Client: The target is the bacteriophage CI repressor-like protein from Burkholderiales, possibly just one domain of it.

Target sequence: MYFDVLENLTAEDRRRLAEHGVPSSRISEWRSANRLPTRSQALALATVKNLDFGVLERELTILEMKKDSEKNAGFQHLMTRLKGAWQFS

Starting minibinder sequence: MKSKEEKLKELREKFKKLMEILIKSFNELFGIFHSIFVLEEIYKIAPSEEIKKEIEKLKEKKKGVKKFIFYLFDKMAETLDEIDEVEQ

Structure prediction before any mutation:
Amino acid sequence: MYFDVLENLTAEDRRRLAEHGVPSSRISEWRSANRLPTRSQALALATVKNLDFGVLERELTILEMKKDSEKNAGFQHLMTRLKGAWQFS
Amino acid sequence: MKSKEEKLKELREKFKKLMEILIKSFNELFGIFHSIFVLEEIYKIAPSEEIKKEIEKLKEKKKGVKKFIFYLFDKMAETLDEIDEVEQ
């Protein structure tokens, strides 16, 4: 959901996000996966795109842990062994 | 071969228990993130030192839960390696 929503943001969506205090440079950081939205920014995204905030928030928690774990040797070894069966939802 | 089978059974049970703990820990982490967000929104409307202290307490707990999840990753990876060693 999250990355698909980011890929399909319209110019109007971006304008509305700017009105909620989310500049276009921040949206670019989200799309490149260099940064995740804060919960307040996630609420703005859910409002603009009419998303279920609870679903978005849970997905962002998963993404944050995945990002925090990228250089953890145990996580990398575990993911290799499980061949992607590690998906949470 | 029976000793091998008994070792594999124990190791697989250990991995299953670690996975159950990991799922619970992740659900706790989600709950902490959500609680921090709710309290931060309340703080915007009604600032108080009590809410501020609770937010900081939850941020410390979040760090601890993340570290525990990293520990679980390490233990689960170790358990899979032990299974491989017994199976070879």

Consultant: All the structures and binding outcomes here are computed predictions rather than measurements.

Client: What happens with F26Q and F37D together?

Consultant: The design ranks far worse than the start. In the binder's first helix, Phe26 lies against the target's Thr61, Ile62 and Met65, and Phe37 against its Arg39, Leu43 and Phe53. With both rings replaced by polar groups, no reliable bound arrangement emerges. Lost hydrophobic packing is a likely cause, though the edits can't be judged separately.

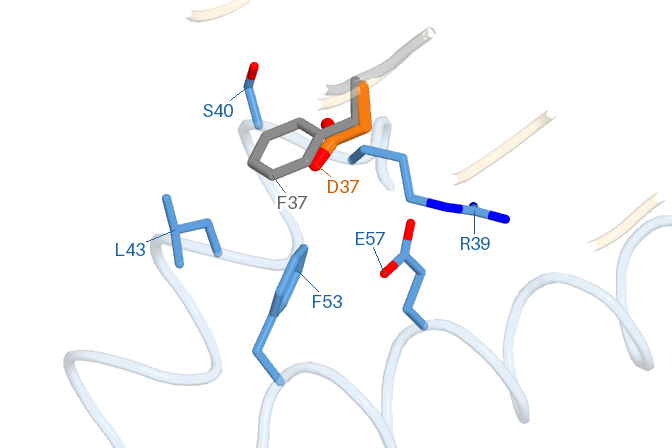
F37D, overlaid on the earlier design's pose near target Arg39, Leu43 and Phe53, with the old side chain gray, the new one orange and target residues blue. Each close-up shows one of several predicted models, with close polar atoms joined by dashes; the text goes by what most predictions agree on, which may be fewer bonds.

Client: And F37N by itself?

Consultant: It is predicted to weaken binding greatly, and again the binder can't be placed with confidence. Asparagine is uncharged, so the patch around the target's Leu43 and Phe53 seems to need a large nonpolar partner. The start remains the running best.

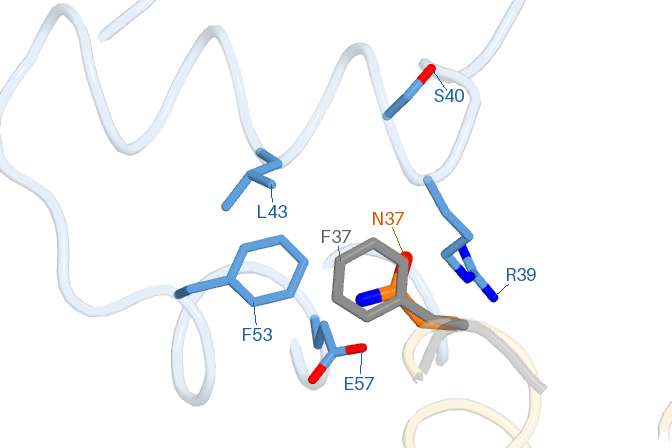
F37N beside target Arg39, Leu43 and Phe53.

Client: How about F26Y with E41L?

Consultant: That pair ranks worse. Of the old ring's partners, the binder's Tyr26 keeps only Met65. Further along the first helix, Leu41 can't make Glu41's hydrogen bond to the target's Ser40. The binder's Phe15 and Met19 also lose the target's Leu78 and Trp86, respectively. Either edit could be responsible, and neither is kept.

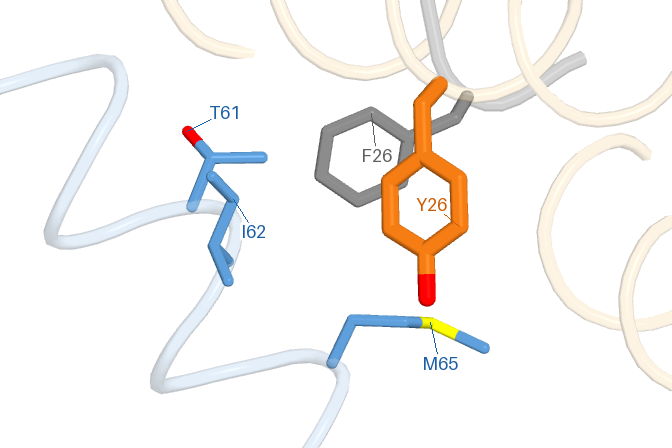
F26Y with target Thr61, Ile62 and Met65.

Client: What does I23E do?

Consultant: It is predicted to be helpful, and this design becomes the running best. Neither isoleucine nor glutamate at this first-helix position touches the target consistently, although the binder's Phe26 now reaches the target's Arg58. Glutamate may suit an exposed site better, but the contacts don't establish why.

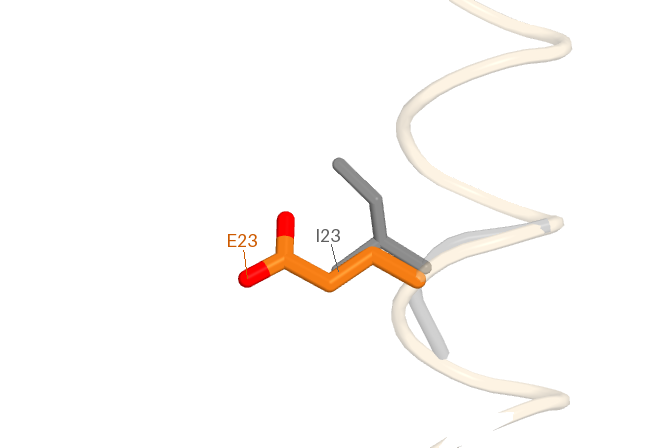
I23E, with no target residue near enough to be drawn.

Client: What about F73A, in the second helix?

Consultant: It ranks worse than the running best. The binder's Phe73 rests on the target's Gly74, Phe75 and Leu78, whereas alanine reaches only Phe75. The binder's Phe26 and Phe70 also pick up Phe75, perhaps shifting into the vacated space, but that apparently doesn't replace the ring.

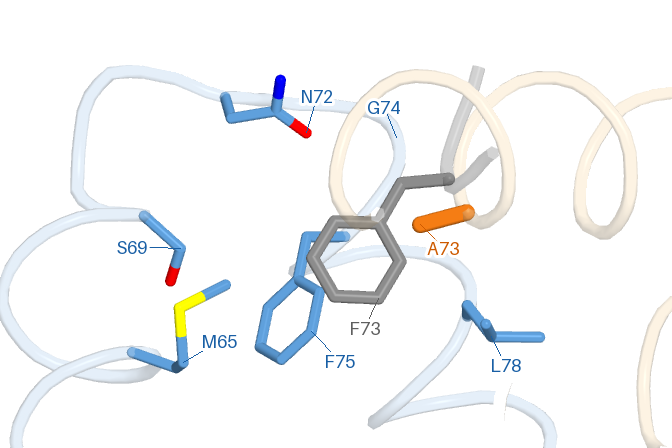
F73A near target Gly74, Phe75 and Leu78.

Client: How does H34R fare?

Consultant: The edit is predicted to be harmful. His34, in the binder's first helix, both hydrogen-bonds to the target's Glu57 and packs against it. Arginine forms a salt bridge but loses the packing, and the binder's Leu29 leaves the target's Thr61. A compact ring may fit here better than a long, flexible charged chain.

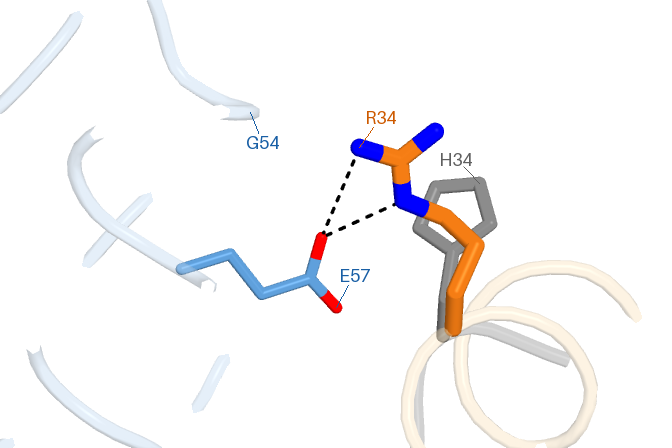
H34R with target Gly54 and Glu57.

Client: And D81S?

Consultant: It is predicted to be harmless, ranking about level with the running best, which stays unchanged. Asp81, late in the binder's second helix, touches and hydrogen-bonds to the target's His77, while serine makes no lasting contact. That bond seems to add little, perhaps because water can satisfy the same groups.

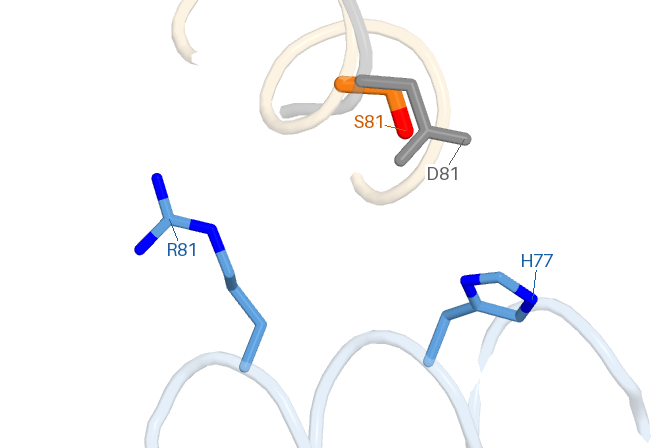
D81S near target His77 and Arg81.

Client: What comes of F73M?

Consultant: This design ranks far worse. The binder's Met73 still meets the target's Phe75 and Leu78 but loses Gly74, and the binder's Phe26 comes away from the target's Arg58, Thr61 and Ile62. Taken with alanine, this suggests that the flat, rigid ring matters beyond hydrophobicity. The contacts don't explain why methionine costs more than alanine.

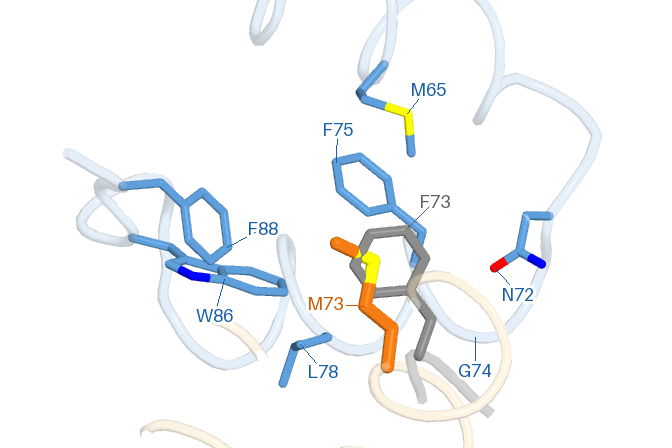
F73M among target Gly74, Phe75, Leu78 and Trp86.

Client: Suppose F37T is combined with D84Q?

Consultant: Predicted binding is much weaker. The binder's Thr37 still touches the target's Arg39 and Phe53 and adds a hydrogen bond to Glu57. Near the end of the binder's second helix, Gln84 turns Asp84's salt bridge with the target's Arg81 into a hydrogen bond. The result fits the other polar replacements of Phe37, but the lost charge pair may contribute too.

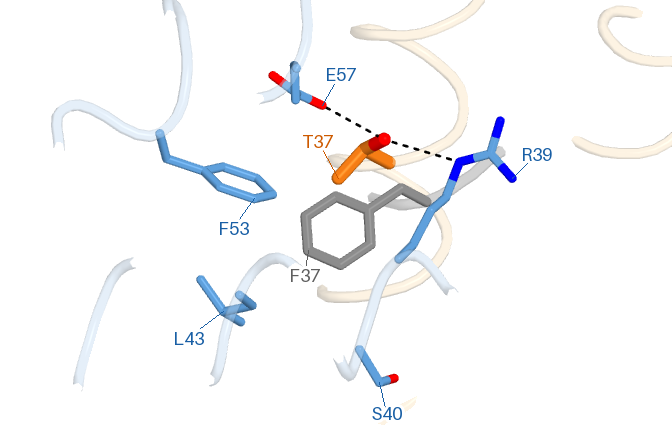
F37T near target Arg39, Phe53 and Glu57.

Client: What about E41I?

Consultant: It ranks worse. Like leucine, isoleucine at binder position 41 gives up the hydrogen bond to the target's Ser40 and finds no stable contact in return. The binder's Leu29 and Ala77 also lose the target's Thr61 and Gly74, respectively. This spot appears to favor a hydrogen-bonding side chain.

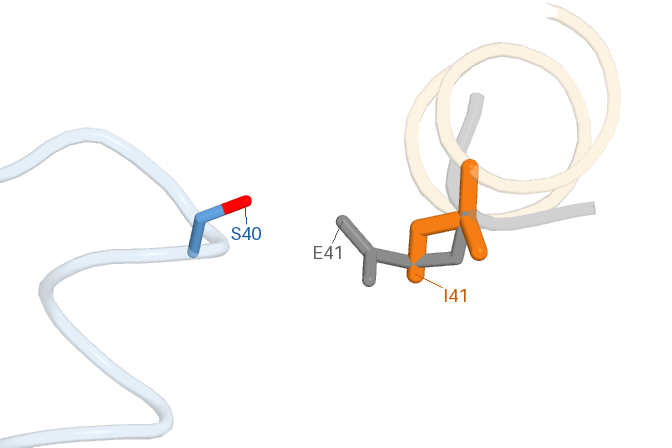
E41I beside target Ser40.

Client: And F26Y alone?

Consultant: It is predicted to strengthen binding and joins I23E in the running best. The binder's Phe26 contacts the target's Arg58, Thr61 and Ile62; tyrosine keeps Ile62 and trades the others for Met65 and Phe88. The slightly longer ring may bridge the target's helix and its terminal loop. This points to E41L as the liability in the earlier pair, although that design also lacks I23E.

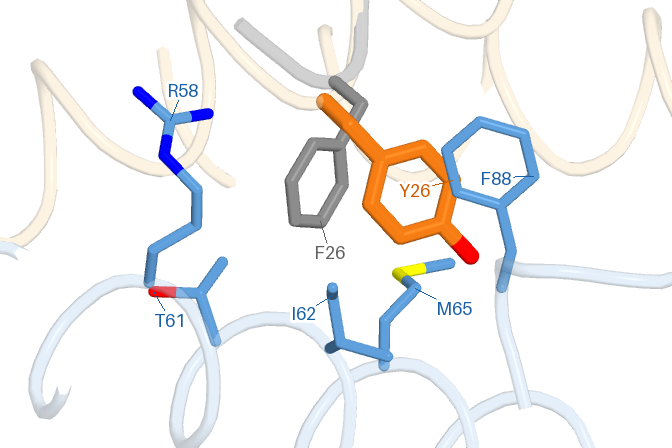
F26Y with target Arg58, Thr61, Ile62, Met65 and Phe88.

Client: What is the effect of D74N?

Consultant: It ranks far worse. Asp74, in the binder's second helix, hydrogen-bonds to the backbone of the target's Gly74, while asparagine only grazes that residue. Gly74 sits at the start of a target helix, where free backbone NH groups often favor a negative charge. That could explain why a neutral group of similar size is a poor substitute.

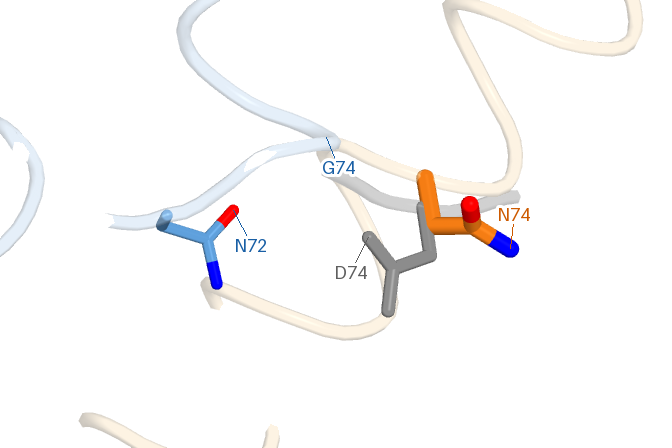
D74N near target Asn72 and Gly74.

Client: How does F30R turn out?

Consultant: It is predicted to be very harmful. Phe30, in the binder's first helix, lies against the target's Glu57 and Arg58. Arginine touches Arg58 and Thr61 but brings its positive charge close to Arg58, and the binder's Asn27 loses its hydrogen bond to that residue. Repulsion and the missing ring probably both count.

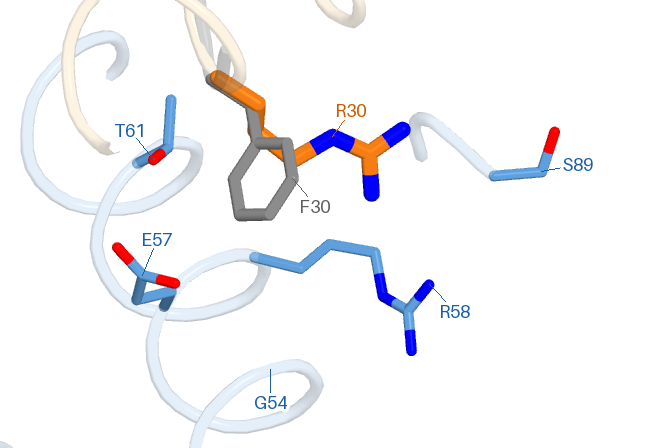
F30R near target Glu57, Arg58 and Thr61.

Client: What if M19I accompanies D74N?

Consultant: The design ranks far below the running best. Met19, in the binder's first helix, reaches the target's Trp86 and Phe88, which the shorter, branched isoleucine doesn't hold. The binder's Asn74 again loses the backbone hydrogen bond. Since D74N alone carries a large penalty, the cost of M19I remains uncertain.

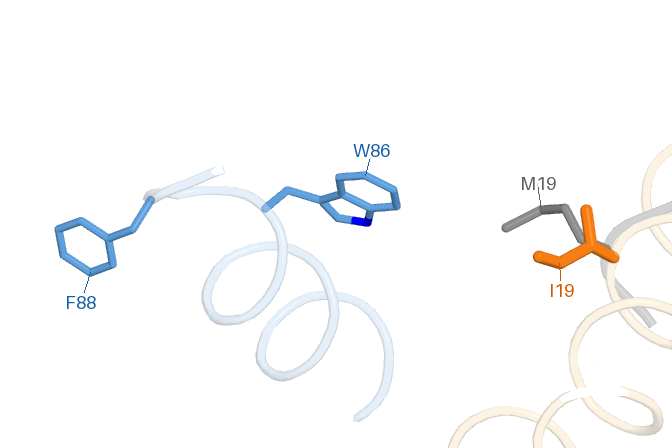
M19I beside target Trp86 and Phe88.

Client: And N27Q with F33V?

Consultant: This pair ranks better, and both first-helix edits enter the running best. The binder's Gln27 drops Asn27's hydrogen bond to the target's Arg58. Its Phe33 lies on the target's Arg39, Thr61 and Glu64, whereas Val33 only skims the surface. Meanwhile the binder's Phe30 trades the target's Glu57 for Thr61 and Ile62, and its Lys66 settles against the target's Asp68. Less bulk may let these neighbors seat better, but neither edit can be credited alone.

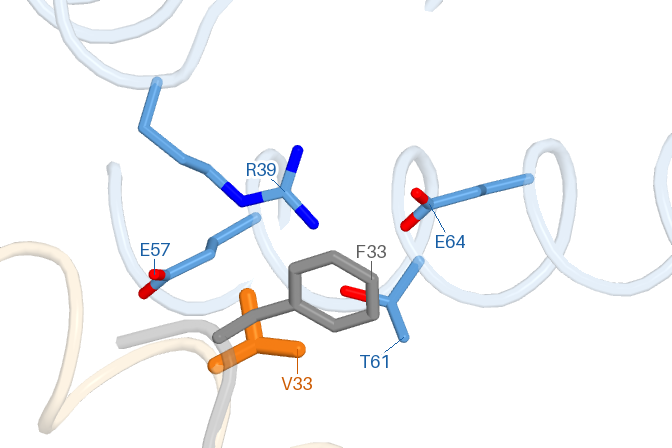
F33V near target Arg39, Glu57, Thr61 and Glu64.

Client: What does K62A do?

Consultant: It is predicted to weaken binding. Neither lysine nor alanine at this second-helix position makes a persistent target contact, though the binder's Lys66 stops packing against the target's Asp68. Lysine might offer longer-range attraction to the target's nearby Glu64, but the contacts leave the reason open.

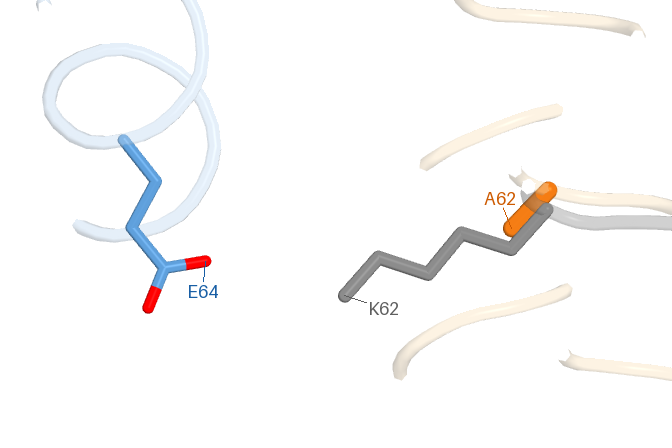
K62A near target Glu64.

Client: How about A77V?

Consultant: It ranks far worse. Ala77, in the binder's second helix, nestles against the target's Gly74 and His77. Valine keeps both and adds Leu78, but the binder's Asp74 loses its backbone hydrogen bond, and its Phe70 leaves the target's Asp68. The branched side chain probably wedges apart helices that need to sit close.

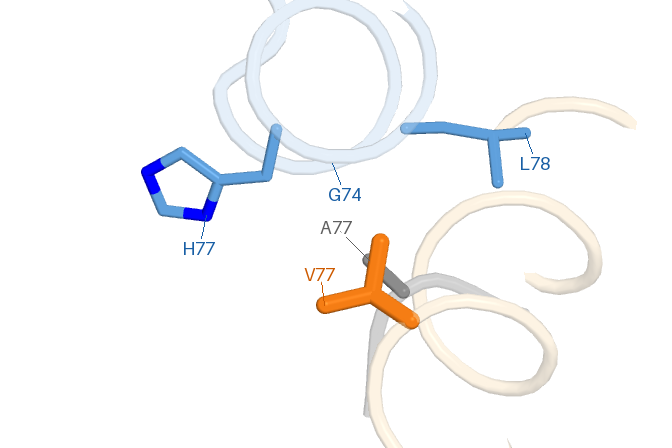
A77V against target Gly74, His77 and Leu78.

Client: And F70Y?

Consultant: The edit is predicted to be harmful. Phe70, in the binder's second helix, covers the target's Met65, Asp68 and Ser69; tyrosine swaps Asp68 for Asn72. The binder's Lys66 also loses its packing on Asp68, and its Phe15 and Ala77 lose the target's Leu78 and Gly74, respectively. The hydroxyl may nudge the binder out of place.

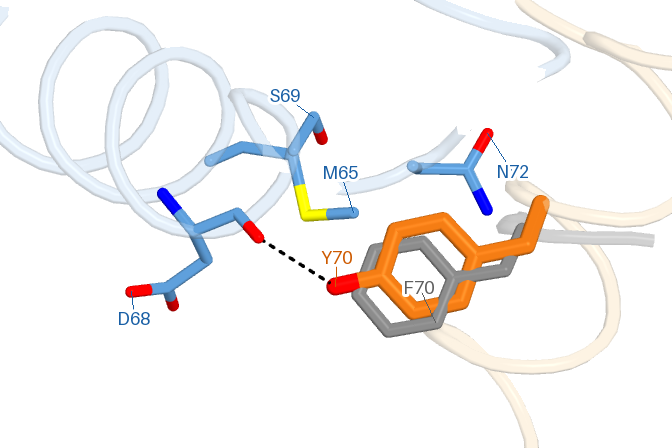
F70Y with target Met65, Asp68, Ser69 and Asn72.

Client: Which design is best overall?

Consultant: The one carrying I23E, F26Y, N27Q and F33V. It ranks far better than the start, with a confidently predicted interface.

Its sequence: MKSKEEKLKELREKFKKLMEILEKSYQELFGIVHSIFVLEEIYKIAPSEEIKKEIEKLKEKKKGVKKFIFYLFDKMAETLDEIDEVEQ

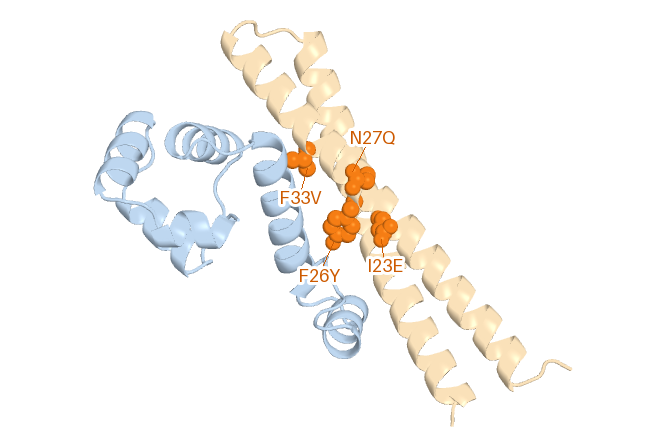
The whole final complex, with the target pale blue, the binder pale orange and side chains that differ from the start as orange spheres.

Client: So what does this target want from a binder?

Consultant: The predictions favor aromatic rings at particular places along both binder helices. On the first, Tyr26 spans the target's Ile62, Met65 and Phe88, Phe30 covers its Arg58, Thr61 and Ile62, and Phe37 meets its Arg39 and Phe53. On the second, Phe70 lies over the target's Met65, Asp68 and Ser69, and Phe73 over its Gly74, Phe75, Leu78 and Trp86. The binder's Phe15, Met19, Leu22 and Met76 add nonpolar packing around the target's Leu78 and Trp86, though their individual worth is untested.

They also favor specific polar partners: the binder's Asp74 for the target's Gly74 backbone, His34 for Glu57 and Glu41 for Ser40. Binder position 77 does better as small alanine, 23 as glutamate and 62 as lysine. Valine at 33 is favored alongside glutamine at 27, while the hydrogen bond from the binder's Asp81 looks dispensable.

On the binder, the predictions argue against polar residues at 37, alanine or methionine at 73, arginine at 30 or 34, nonpolar residues at 41, asparagine at 74, tyrosine at 70 and added bulk at 77. Fit appears to matter more than a new contact, especially one that displaces its neighbors.